Design review of a minibinder against fumarate hydratase

Target, fumarate hydratase: MREIKYEEIVKSVKDMILYSATNLPKDAYKALEDAYKTEKSEVCKQVLKQILDNADIAANEARPLCQDTGLAVFFVKVGEDVKVVGGSLKKAINEGTEQGYKEGYLRASTCHWDTRANLKDEIGYNLPAVIHFDLVEGDVLDIEYAAKGGGSENVSRATVFAPAKGRKGIVEYVKQVISDAGPNPCPPLTVGVGIGGTFEKAVISSKHALFRELGSKNPDPVLESMEEELMVLLNNLGIGAMGMGGTNTVLGVHIEKNPCHIASLPVSVNVQCHSSRHMHIKL

Starting binder: DLDEKRKKLNYSFLEIFLKNFGAQLSEGNQAELKRQMKKIIEDDPDLSIVDNHKKFFAIFQQLKEEDQ

All structures and binding effects described here are computed predictions, with no experimental measurements behind them.

The R6F variant of the binder loses much of its predicted affinity. In the binder's first helix, R6 hydrogen-bonds to the backbone of target P64, whereas phenylalanine cannot make that bond and rests against target I57. The trade appears unfavorable in this sequence, and the starting design remains the template for further changes.

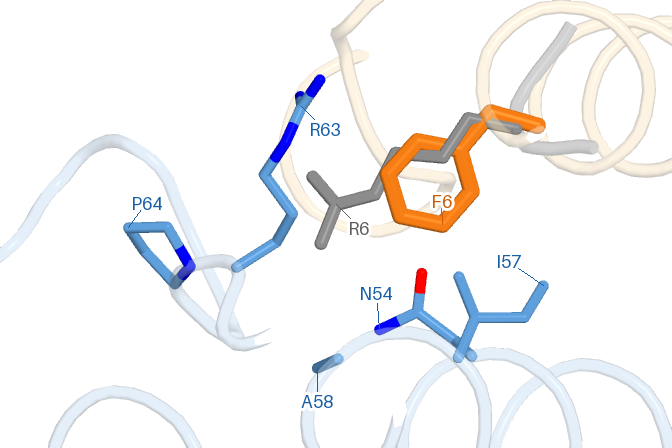
R6F near target I57, R63 and P64, with the old side chain gray, the new one orange and target residues blue. The close-ups each come from a single predicted structure, whose polar contacts are dashed; the text follows the consensus of the predictions, so the two can differ.

If we introduce I49T and F57W, both in the third helix, we see far looser predicted binding. Binder I49 nestles among target Q50, I51, N54 and M242, a patch that the smaller, more polar threonine only grazes. Tryptophan at binder position 57 keeps target P183 but loses N184. Either loss of packing could be responsible, and neither change is kept.

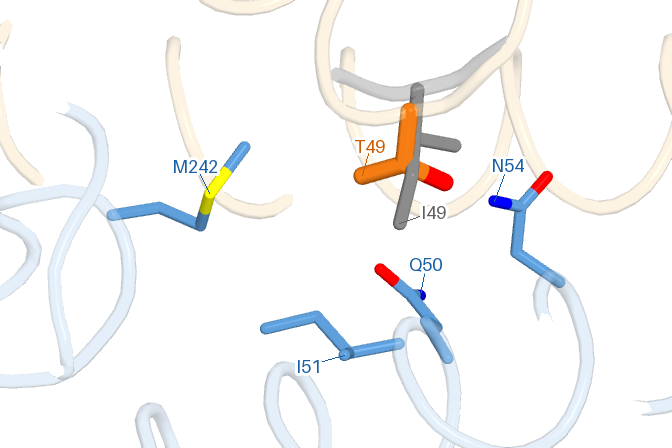
I49T with target Q50, I51, N54 and M242.

The predicted affinity conferred by N20H with D46G exceeds that of the template. In the first helix, histidine keeps asparagine's contact with target M244 and adds hydrogen bonds to the backbone of target G243 and M244. Glycine, in a binder loop, gives up the salt bridge from D46 to target R63. The new bonds may outweigh that loss, although neither change is tested alone. Both enter the template.

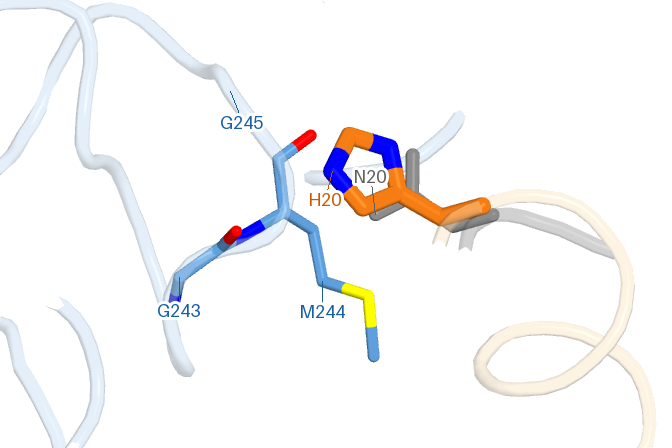
N20H with target G243, M244 and G245.

Following F13Q and H53V, the modelled complex is far less stable. Binder F13, in the first helix, lies against target Q50, M242 and M244. Binder H53, in the third, touches target C186 and M242 and hydrogen-bonds to the backbone of P183. The variant cannot be placed reliably, so its contacts are unknown, but removing both rings from around target M242 plausibly undermines the interface. The template stands.

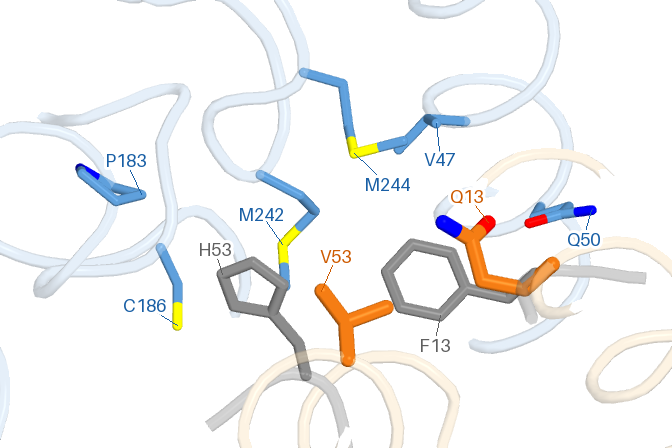
F13Q and H53V with target Q50, P183, C186, M242 and M244.

Consider L2A with R6F. Relative to the template, predicted affinity is raised. In the first helix, alanine keeps leucine's contacts with target E61 and R63, while F6 trades the bond to target P64 for packing against both I57 and R63. Binder D3 gains a salt bridge to target R63, binder K5 reaches target I57, and the backbone of binder I49 bonds to target N54.

Since R6F alone fares badly, its effect seems to depend on context. A smaller residue at binder position 2 may let this end of the helix settle differently, but N20H and D46G are now present too. L2A and R6F are carried forward.

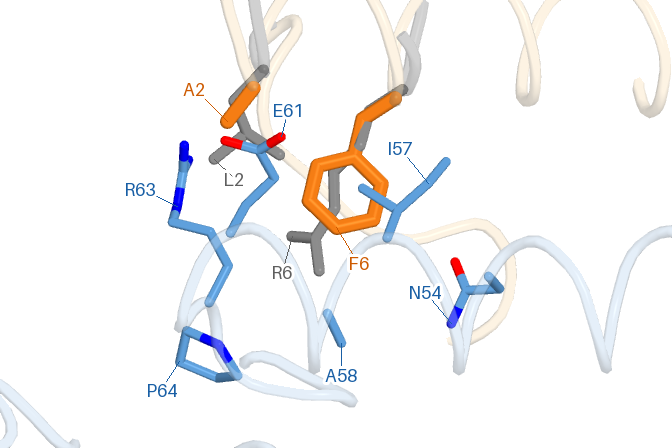
L2A and R6F with target N54, I57, E61, R63 and P64.

The I49T and K54R variant suffers a large loss of predicted affinity. In the third helix, threonine again fails to fill isoleucine's place and only brushes target N54. Arginine stays against target C186 but, despite its positive charge, lacks lysine's salt bridge to target D68. Binder F13, I16 and F21 also lose contacts along target M242 to M244. Suspicion falls on I49T a second time, though it is never isolated. The template is unchanged.

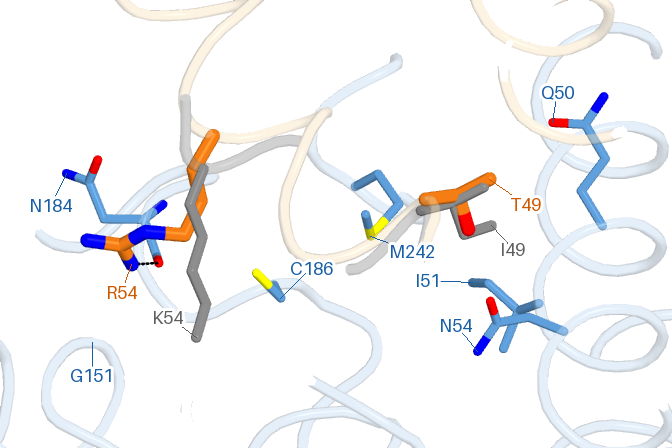
I49T and K54R with target Q50, I51, N54, C186 and M242.

If we introduce F13I and H20L in the first helix, we can expect looser binding. Isoleucine retains target Q50 but misses M242 and M244, suggesting that a nonpolar side chain here also needs the ring's reach. Leucine touches target V43 as well as M244, though its side chain cannot form hydrogen bonds. Neighboring contacts shift too, so the cause is uncertain. Both changes are dropped.

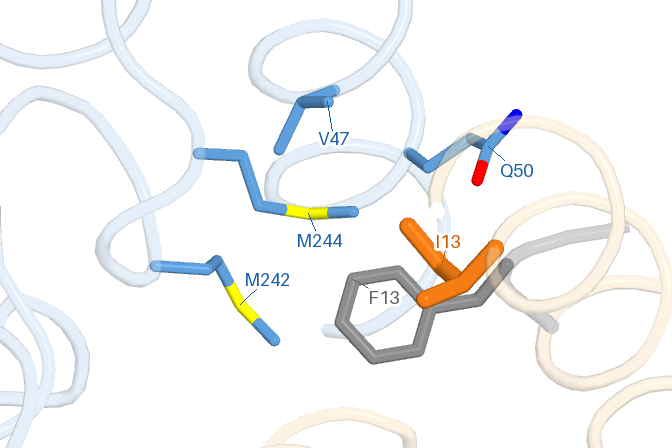
F13I with target V47, Q50, M242 and M244.

The computed affinity conferred by K5F with F57D trails far behind the template's. Phenylalanine in the first helix cannot replace the salt bridge from binder K5 to target E61. In the third helix, aspartate puts a charge where binder F57 covers target P183 and N184. Either could be costly, but the model finds no dependable arrangement to inspect. Neither change is retained.

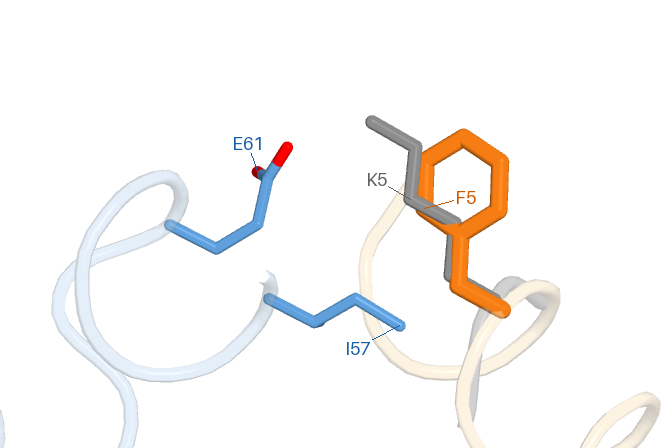
K5F with target I57 and E61.

Following F21Y, the complex is predicted to be about equally stable. This first-helix ring sits against target G243 and M244. Tyrosine keeps the M244 contact and hydrogen-bonds to the backbone of target M242 and G243, while binder F57 loses target N184. The new bonds may only repay that loss and the cost of taking a hydroxyl out of water. The template keeps F21.

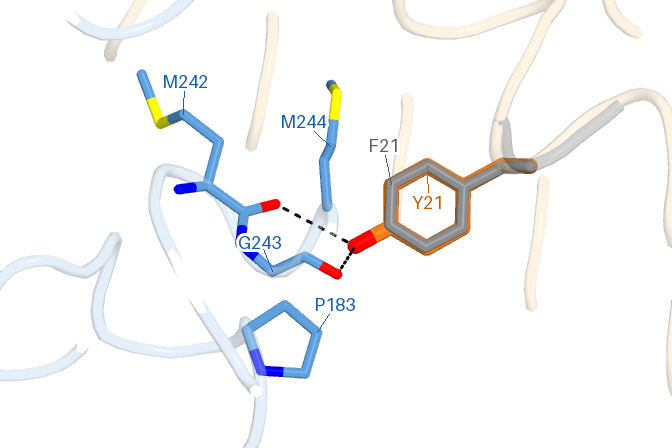
F21Y with target P183, M242, G243 and M244.

Consider I16L, also in the first helix. Predicted affinity rises above the template's. Isoleucine contacts target Q46, V47 and M244, while leucine retains only Q46 and V47, so the contacts do not explain the gain. Leucine's greater preference for helices may contribute. I16L joins the template.

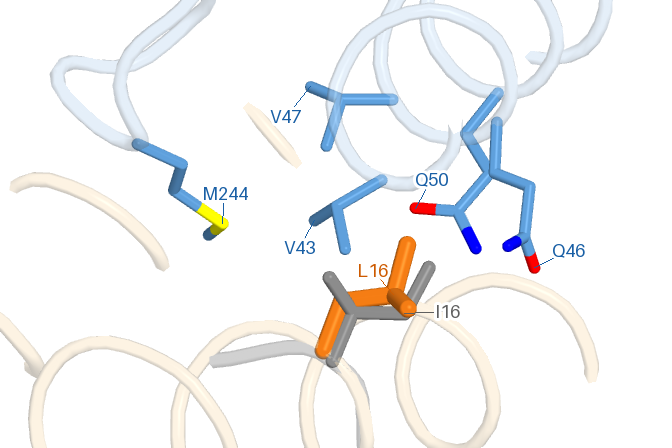
I16L with target Q46, V47 and M244.

The I49E variant loses a great deal of predicted affinity. The binder shifts to a different pose, in which glutamate touches target M242 and hydrogen-bonds to H274, abandoning isoleucine's contacts with target Q50, I51 and N54. A charge is probably hard to bury in that patch, which fits the poor showing of both threonine variants. The template keeps I49.

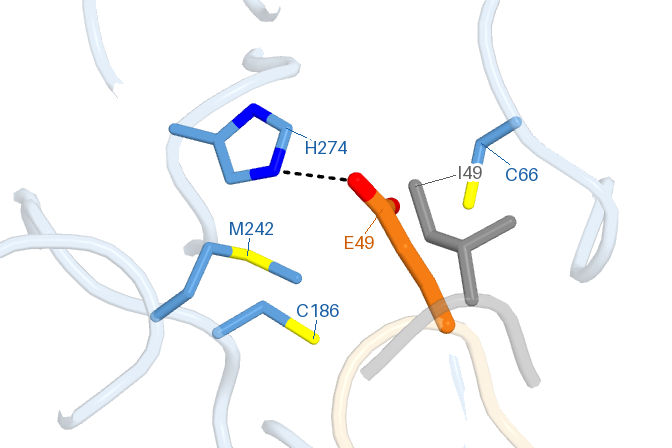
I49E, with the old binder laid onto the new pose, near target C66, C186, M242 and H274.

If we introduce L47F and V50L, the modelled binding loosens. In the binder loop, phenylalanine meets target Q67 just as leucine does. In the third helix, L50 extends beyond valine's contact with target C66 to reach C186 and H274. The added bulk may fit awkwardly, but the contacts reveal no clear cause. The template stays as it is.

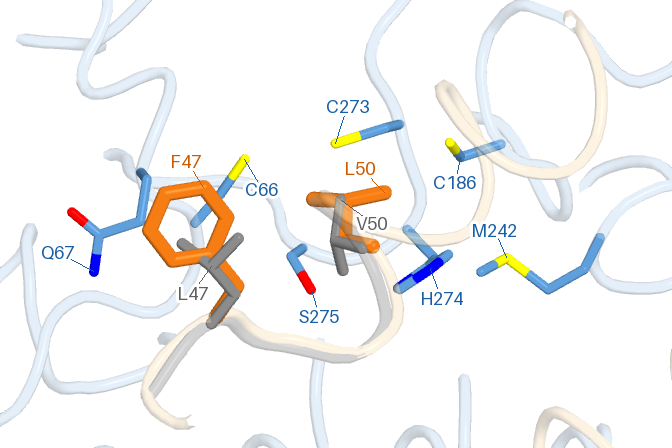
L47F and V50L with target C66, Q67, C186 and H274.

The predicted affinity conferred by V50S with D51R roughly equals the template's. In the third helix, serine stays against target C66 and adds a hydrogen bond to H274. Arginine still touches target Q67 but loses aspartate's bond to that backbone and its contact with target C66. Binder S48 gains hydrogen bonds to target Q67, so gains and losses may cancel. Neither change is adopted.

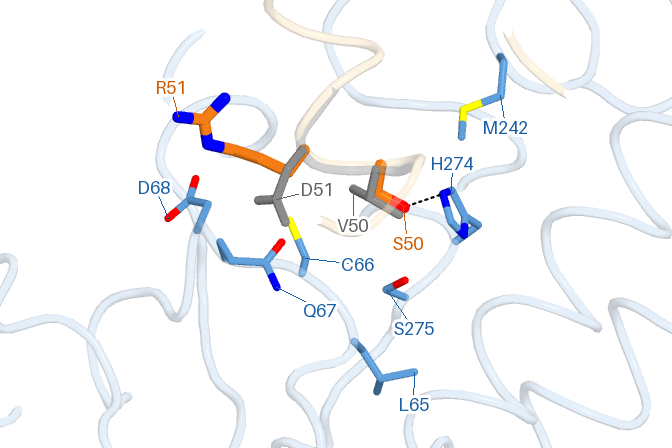
V50S and D51R with target C66, Q67 and H274.

Following D3G and F13D in the first helix, the computed complex is much less stable. Glycine forfeits the salt bridge to target R63 and may weaken the helix. Aspartate hydrogen-bonds to target Q50 but loses the ring's packing against target M242 and M244. Every variant replacing binder F13 fares worse, though each also carries a second change. This pair is discarded.

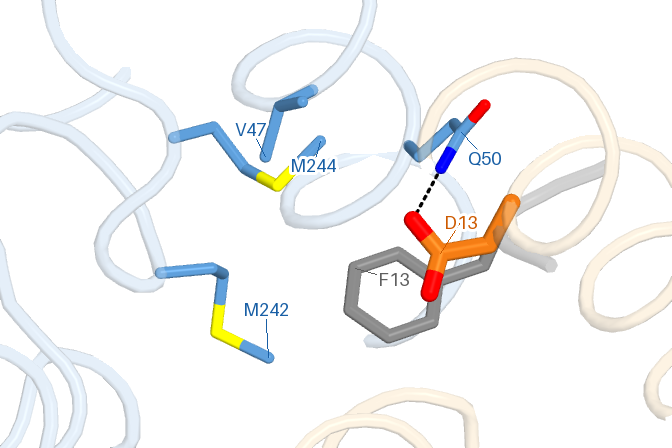
F13D with target V47, Q50, M242 and M244.

The best design combines L2A, R6F, I16L, N20H and D46G. It is predicted to bind far better than the start, with a confidently modelled interface.

Final binder: DADEKFKKLNYSFLELFLKHFGAQLSEGNQAELKRQMKKIIEDDPGLSIVDNHKKFFAIFQQLKEEDQ

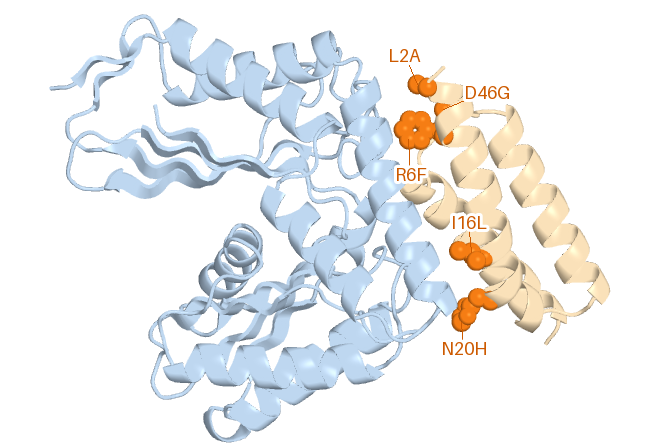
The final complex, with the target pale blue, the binder pale orange and side chains that differ from the start as orange spheres.

The predictions favor a nonpolar core around target M242 and M244, supplied by binder F13, F17, F21 and I49, with I49 also reaching target Q50, I51 and N54. Beside this core they prefer leucine at binder position 16, accept tyrosine at 21, and favor histidine at 20, introduced together with G46. Binder H53 and F57 provide rings against target P183.

At the edges, the favored design pairs binder D3 with target R63, binder K5 with target E61, and binder K54 with target D68. Binder F6 is supported only in the company of A2, H20 and G46. The predictions argue against smaller or polar residues at binder positions 13 and 49, and against enlarging 47 and 50 together. They give no reason to sacrifice core packing for an extra hydrogen bond.